Researcher: The target is a RidA/YER057c/UK114 family protein from Pseudomonadota, with this sequence: MTGTLRKIGGSARFSAIAVHNGQVHLAGQVSQLKDGDIEAQSRDVFAKVDALLTEAGSSREDLISVQIWLADMADYAGMNAVWDEWVSGVTPPTRVCVEARMAQPHYRVEVLAIAAAR

The starting design is a 93-residue minibinder: RTLDEVVYAAFDAIQAGDAEAQQRLAREFVTAYAEAKRNGDLDPYSDDPDRSFPGRPNPSIVFRAVIANFARTLPEKDPELGRAFAEILAEFQ

Structure prediction before any mutation:
């Protein structure tokens, strides 16, 4: 029942993945694309989430909750176009999408995901 | 085929749930990894936040995802491949 707490990757500042009690917690993901539009950044960010879930022994199907921050809500439709494709093969998780000023001015989207461990 | 190309192909096969492609690419991965290691070409798989590919995650992130997945999933079906990936995973911790 109670699982070992595992923390994987990241930097001295924060871990990329934490796994405990059957849950996977990912660090917030932003795109490395400095010039990318919202669709390109969203694809990059969701692919990074897929990679971290895979590393943690989880998958897109196992997502519990996703929080999305947009630098500008004008990007909501563009981000959703990518999101809808991304979750089209699974039952989607719970979701929040809100506006926030992010750590760097070129970040258009940031994603925080929690998933079930398998 | 370069290690980068095999890494991304293996990642795609994992996402698709394609078990036959995964096993084929896992064998190719071991060969490509050994060659990259002999040639001193493993630096791209260190944690380098400045490297990016359009529309794809940083190679180090995808590399870690693939080796962790294969180390977990292959031992039952192919113990030799499973051990190879366990050894690779241990080198990157």
């Amino acid at each position: 029942m109670t699982g070992t707490l595992r923390k994987i990757g990241g930097s001295a500042r924060f871990s990329a993945i934490a796994v405990h009690n059957g849950q996977v917690h990912l660090a917030g993901q932003v795109s490395q694309l400095k010039d990318g539009d919202i669709e390109a950044q969203s694809r990059d960010v969701f692919a990074k989430v897929d990679a971290l879930l895979t590393e943690a022994g989880s998958s897109r199907e196992d997502l519990i909750s996703v929080q999305i921050w947009l630098a500008d809500m004008a990007d909501y439709a563009g981000m959703n176009a990518v999101w809808d494709e991304w979750v089209s093969g699974v039952t989607p998780p719970t979701r929040v999408c809100v506006e926030a000023r992010m750590a760097q001015p070129h970040y258009r989207v940031e994603v925080l995901a929690i998933a079930a461990a398998r | 085929r370069t290690l980068d190309e095999v890494v991304y192909a293996a990642f795609d096969a994992i996402q698709a749930g394609d078990a036959e492609a995964q096993q084929r690419l896992a064998r190719e991965f071991v060969t490509a990894y050994a060659e990259a290691k002999r040639n001193g070409d493993l630096d791209p798989y260190s944690d380098d936040p400045d490297r990016s590919f359009p529309g794809r995650p940083n190679p180090s992130i995808v590399f870690r995802a693939v080796i962790a997945n294969f180390a977990r999933t292959l031992p039952e079906k192919d113990p030799e491949l499973g051990r190879a990936f366990a050894e690779i995973l241990a080198e990157f911790q």

Where do they meet?

Modeller: The structures and the outcomes alike are computed predictions, with nothing measured. The site centres on a helical stretch of the target from D44 to A56, along with nearby G57 and R60 and a loop carrying S31, Q32 and L33.

From the binder's first helix, F11 rests on target D50 and A51, and Q15 hydrogen-bonds to T54. Binder P57, in a loop, lies against A47. Along the binder's fourth helix, I61 meets K48, A65 covers A51 and T54, A68 meets E55, N69 touches T54, and R72 hydrogen-bonds to the T54 backbone. Each design is compared with the template, meaning the best so far.

Researcher: What does A65G do to the binder?

Modeller: It comes out far behind in the prediction. The alanine's methyl group sits against target A51 and T54, and with glycine the binder has no reliable placement. Glycine removes that methyl and makes a helix more flexible, and either effect could be responsible.

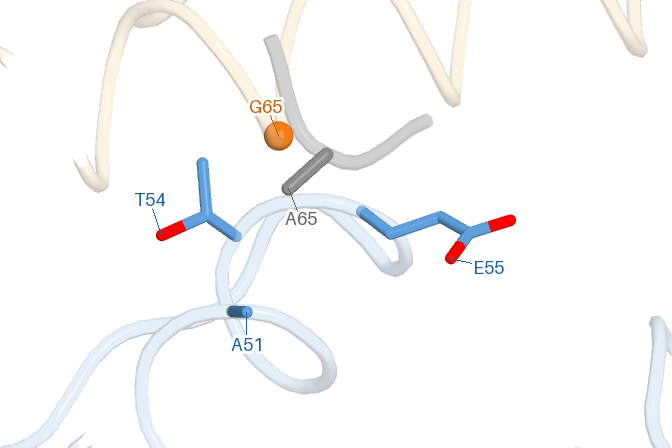
A65G beside target A51, T54 and E55, with the old side chain in gray, the new one in orange and target residues in blue. Here and below, any dashes link polar atoms that lie close in one sampled model; the text follows the consensus of the predictions, so the two can differ.

Researcher: And P54A/A65S?

Modeller: Predicted binding is much weaker, with no convincing docked structure. Binder P54, in a loop, only grazes target L33 in the template, while A65 is in close contact with A51 and T54. Serine's hydroxyl may be a poor match for their methyl groups, but the two changes cannot be separated here.

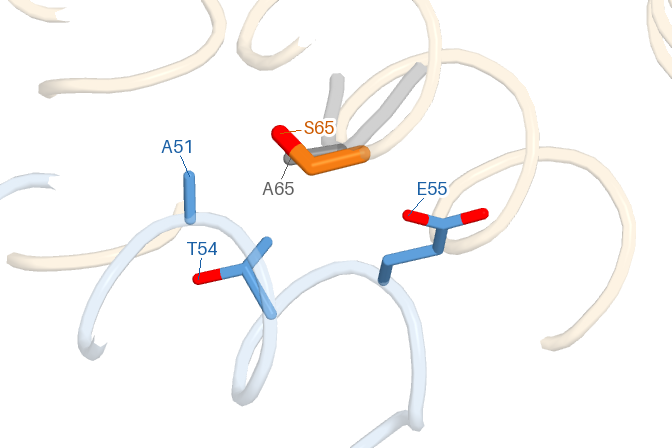
A65S beside target A51, T54 and E55.

Researcher: How does Q15V fare?

Modeller: The predicted effect is negative, and the binder's position becomes uncertain. Glutamine reaches from the first helix to hydrogen-bond with target T54. Valine has neither the length nor a polar tip, so losing that bond is a likely cause.

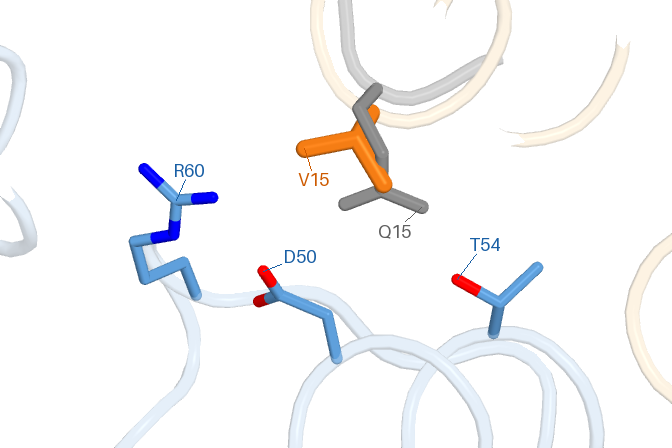
Q15V beside target D50, T54 and R60.

Researcher: What about A65P?

Modeller: It is predicted to weaken binding greatly. Alanine's fit against target A51 and T54 is gone, with no clear arrangement in its place. Proline lacks the backbone NH that a helix needs, so it probably distorts the fourth helix, which supplies much of the interface.

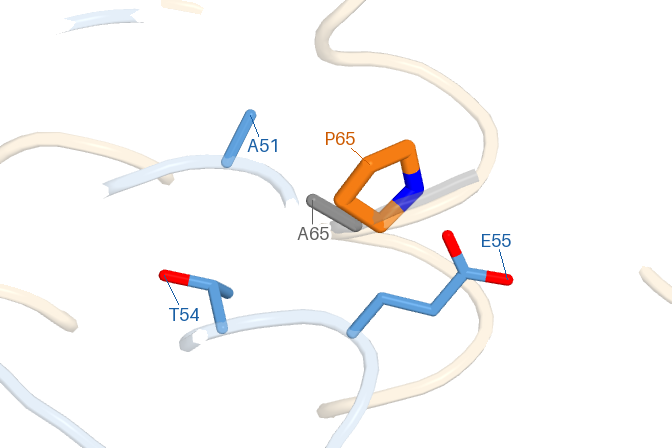
A65P beside target A51, T54 and E55.

Researcher: Take Q15P/I61A.

Modeller: That design falls far behind in the prediction and has no dependable placement. Proline cannot make Q15's hydrogen bond to target T54 and may disturb the end of the first helix. Alanine removes most of the side chain that I61 lays against target K48. Either could contribute.

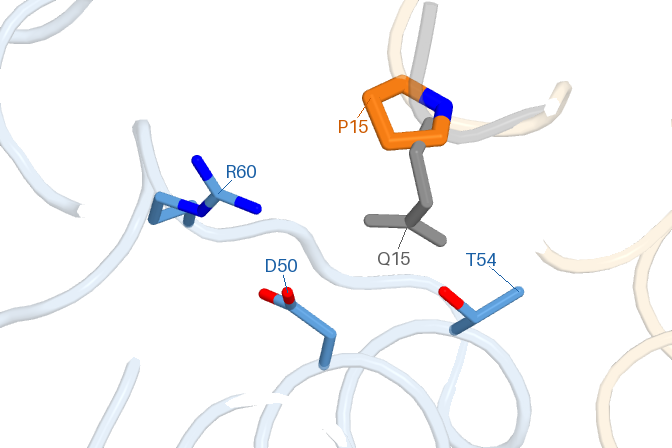
Q15P beside target D50, T54 and R60, with the variant laid onto the earlier design's pose.

Researcher: What happens with D47L/S52A?

Modeller: Predicted binding is about the same, so the starting design remains the template. Both are binder loop positions. Residue 47 has no lasting contact with the target as either aspartate or leucine. S52 only brushes target Q32 and L33, while alanine settles against Q32. At this stage the serine's hydroxyl appears to contribute little.

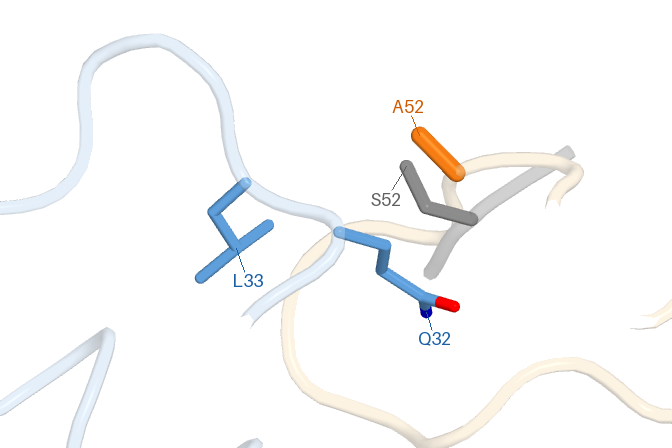
S52A beside target Q32 and L33.

Researcher: And I14S/A65Y?

Modeller: The predicted effect is strongly negative, and the complex is poorly defined. Binder I14, in the first helix, has only a glancing contact with target T54, though serine there might also loosen the binder's own packing. Tyrosine probably cannot fit where A65 meets target A51 and T54, but this pair does not isolate it.

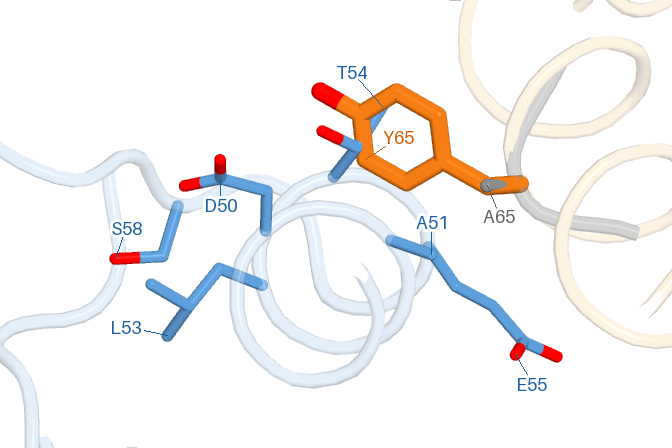
A65Y beside target D50, A51, L53, T54, E55 and S58, with the variant laid onto the earlier design's pose.

Researcher: What does F53Y do?

Modeller: It comes out ahead in the prediction and becomes the template. This loop residue makes only marginal contact with target L33, with or without the added hydroxyl. The gains are elsewhere: binder S52 now rests on L33 and hydrogen-bonds to target D44, and binder I61 also reaches A51. Tyrosine may favor a loop shape that presents its neighbor better, an indirect effect.

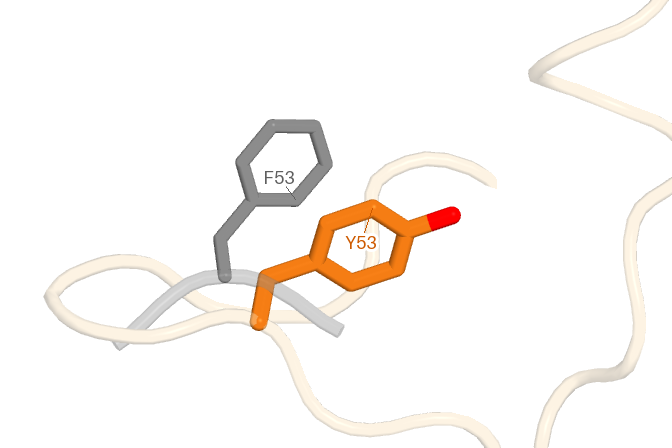
F53Y, with no target residue close enough to be drawn.

Researcher: How about P57K on that template?

Modeller: Predicted binding is weaker. Proline lies against target A47, whereas lysine finds no stable partner. Binder N58 gains a hydrogen bond to target D44 and contact with K48. However, binder S52 loses its packing on target Q32 and its hydrogen bond to that residue's backbone, and binder Q15 comes away from target D50. The proline ring probably both covers a small nonpolar spot and holds the loop in shape.

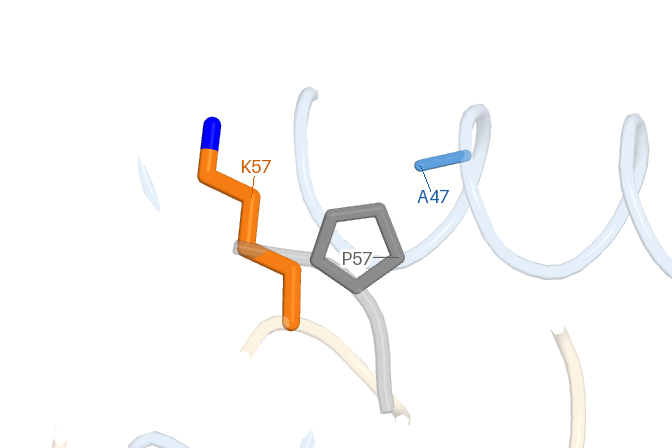
P57K beside target A47.

Researcher: What comes of P54V/L89R?

Modeller: The pair is predicted to strengthen binding, and both changes join F53Y in the template. Binder P54, which by now rests on target L33, gives way to a valine that only skims it. In the fifth helix, L89 has no regular target contact, while arginine just reaches target E55. Binder Q15 loses its packing on target D50, and binder R64 loses a salt bridge to E55. An extra positive charge near E55 could help, but the contacts do not explain the gain, and neither change can be credited alone.

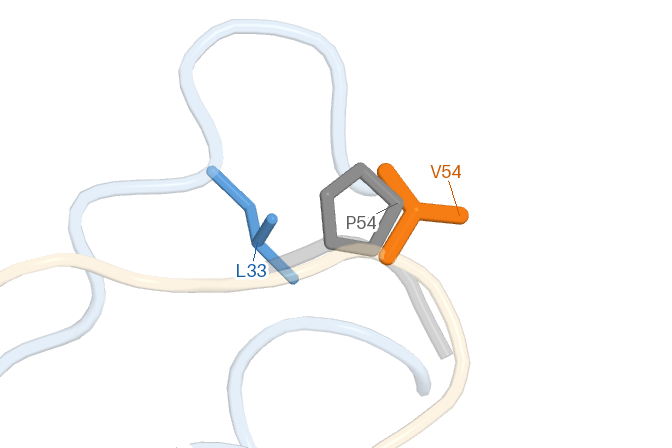
P54V beside target L33.

Researcher: And F11Y/R64L?

Modeller: Predicted binding is far weaker, with no trustworthy placement. Binder F11 presses its ring against target D50 and A51, where an added hydroxyl might be crowded or buried without a partner. R64, in the fourth helix, only lightly touches target E55, but leucine removes a positive charge near that acid. The blame could lie with either.

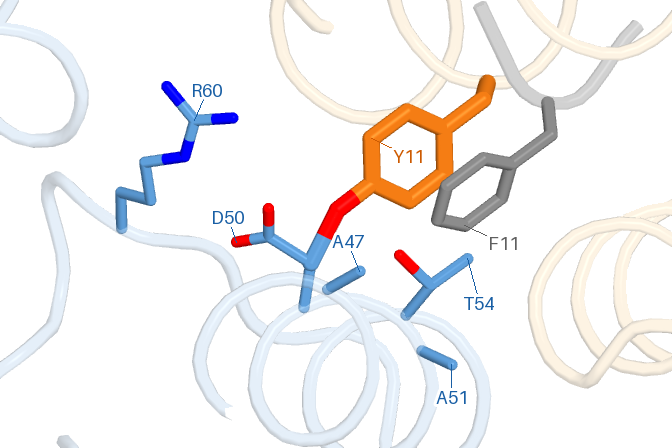
F11Y beside target A47, D50, A51, T54 and R60.

Researcher: What does A65M give?

Modeller: A large negative predicted effect, and again no settled complex. Methionine is nonpolar and suits a helix, so its length is the likely problem where alanine meets target A51 and T54. Taken with the other changes at binder position 65, this suggests room for a methyl group and little more, on a helix that must stay regular.

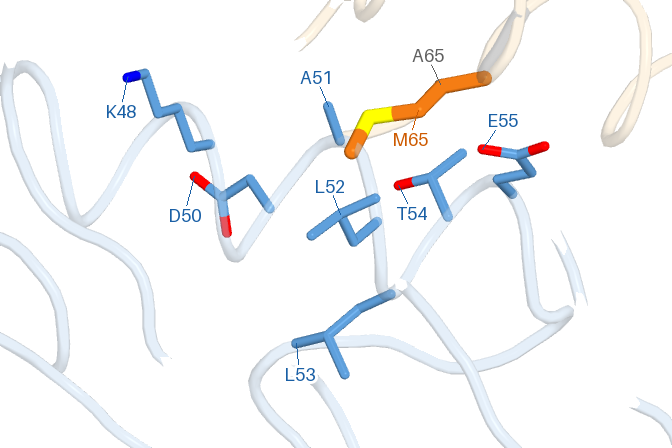
A65M beside target K48, D50, A51, L52, L53, T54 and E55, with the variant laid onto the earlier design's pose.

Researcher: How does Q23L/I61L compare?

Modeller: It comes out ahead in the prediction, and the template takes both changes. Binder position 23, in the second helix, stays clear of the target before and after. I61 contacts target K48 and A51, while leucine keeps only K48, so the gain is not explained by added contact. Leucine favors helices more than isoleucine does and may fit well along the lysine's hydrocarbon stem, but Q23L could also help through the binder's fold.

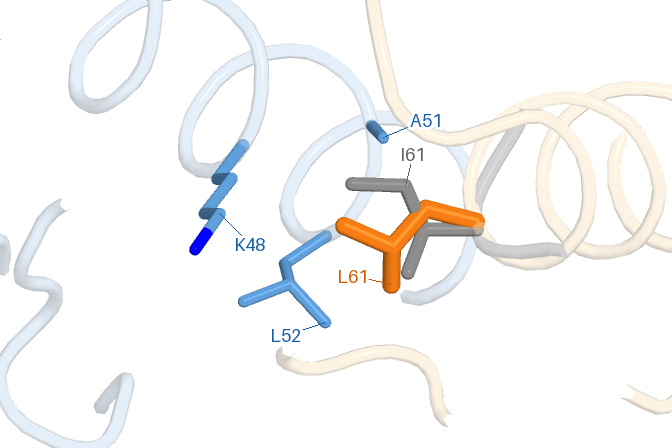
I61L beside target K48, A51 and L52.

Researcher: What about D50H/S52H in the binder?

Modeller: Together they are predicted to weaken binding sharply. In the template, binder D50 hydrogen-bonds through its backbone to target K48, while H50 only brushes Q32 and K48. Binder S52 nestles against target Q32 and L33 and hydrogen-bonds to D44, K48 and the Q32 backbone. H52 keeps the packing and the D44 bond but loses the others.

The bulkier rings may stop the loop from seating closely, and a negative charge near K48 is also lost. The earlier design with S52A was tolerated, but it used a small residue and came before this network formed.

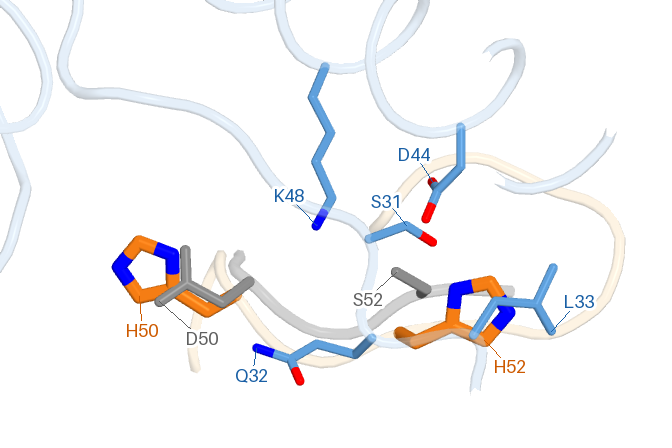
D50H/S52H beside target S31, Q32, L33, D44 and K48.

Researcher: What is the effect of N69E?

Modeller: It lands far behind in the prediction. Asparagine on the fourth helix lies against target T54, and with glutamate no reliable arrangement emerges. A longer, charged side chain may suit that close contact less than a compact neutral one.

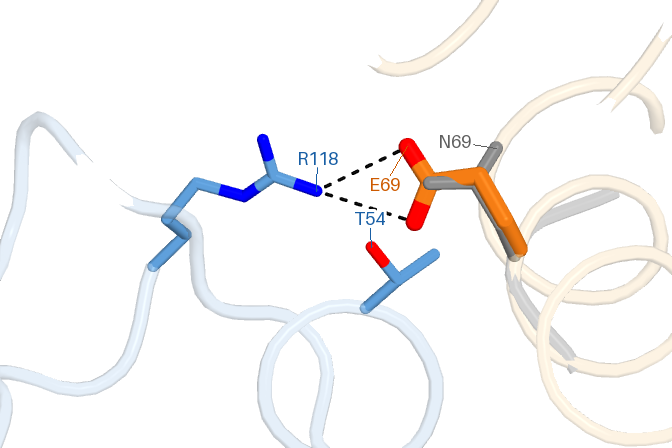
N69E beside target T54 and R118.

Researcher: And A9L/N69E?

Modeller: Predicted binding is weaker than the template's, which stays in place, though the drop is smaller than with N69E alone. Binder position 9, in the first helix, has no consistent target contact either way, so leucine presumably softens the loss indirectly. E69 trades asparagine's contact with target T54 for a salt bridge to target R118, and binder R72 ends up near R118 too, where like charges repel. The new salt bridge does not seem to repay those costs.

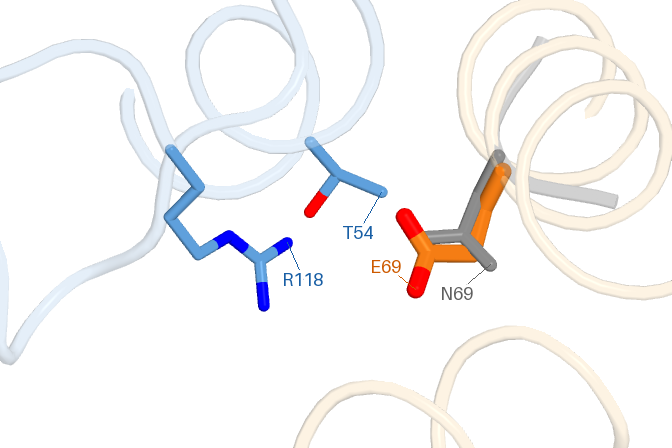
N69E, from the A9L/N69E design, beside target T54 and R118.

Researcher: Which design is best overall?

Modeller: The one carrying Q23L/F53Y/P54V/I61L/L89R. It comes out far ahead of the start in the prediction, with a confidently modelled interface. Its sequence is: RTLDEVVYAAFDAIQAGDAEAQLRLAREFVTAYAEAKRNGDLDPYSDDPDRSYVGRPNPSLVFRAVIANFARTLPEKDPELGRAFAEIRAEFQ

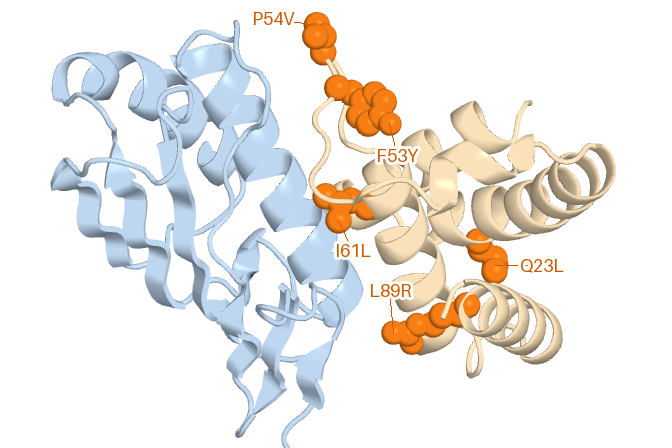
The whole final complex, with the target in pale blue, the binder in pale orange and the side chains that differ from the start as orange spheres.

Researcher: So what does this target want from a binder?

Modeller: The predictions favor a close fit around target A51 and T54. Alanine at binder position 65 is the clearest preference, since every design replacing it falls far behind. Around it, they favor glutamine at 15 to hydrogen-bond with T54 and neutral asparagine at 69 to rest against it. Binder F11 on target D50 and A51, A68 on E55, and R72 at the T54 backbone and G57 complete that patch, though none of them is changed in isolation.

Further along, the favored design lays binder L61 on target K48 and P57 on A47. Its loop uses the backbone of binder D50 and the small polar S52 to engage target K48, D44, Q32 and L33, apparently helped by tyrosine at binder position 53.

The predictions argue against bulk, glycine or proline at binder position 65, valine at 15, lysine at 57, glutamate at 69 and paired histidines at 50 and 52. The predicted gains come from designs that leave the contacts around target T54 largely intact and adjust their surroundings.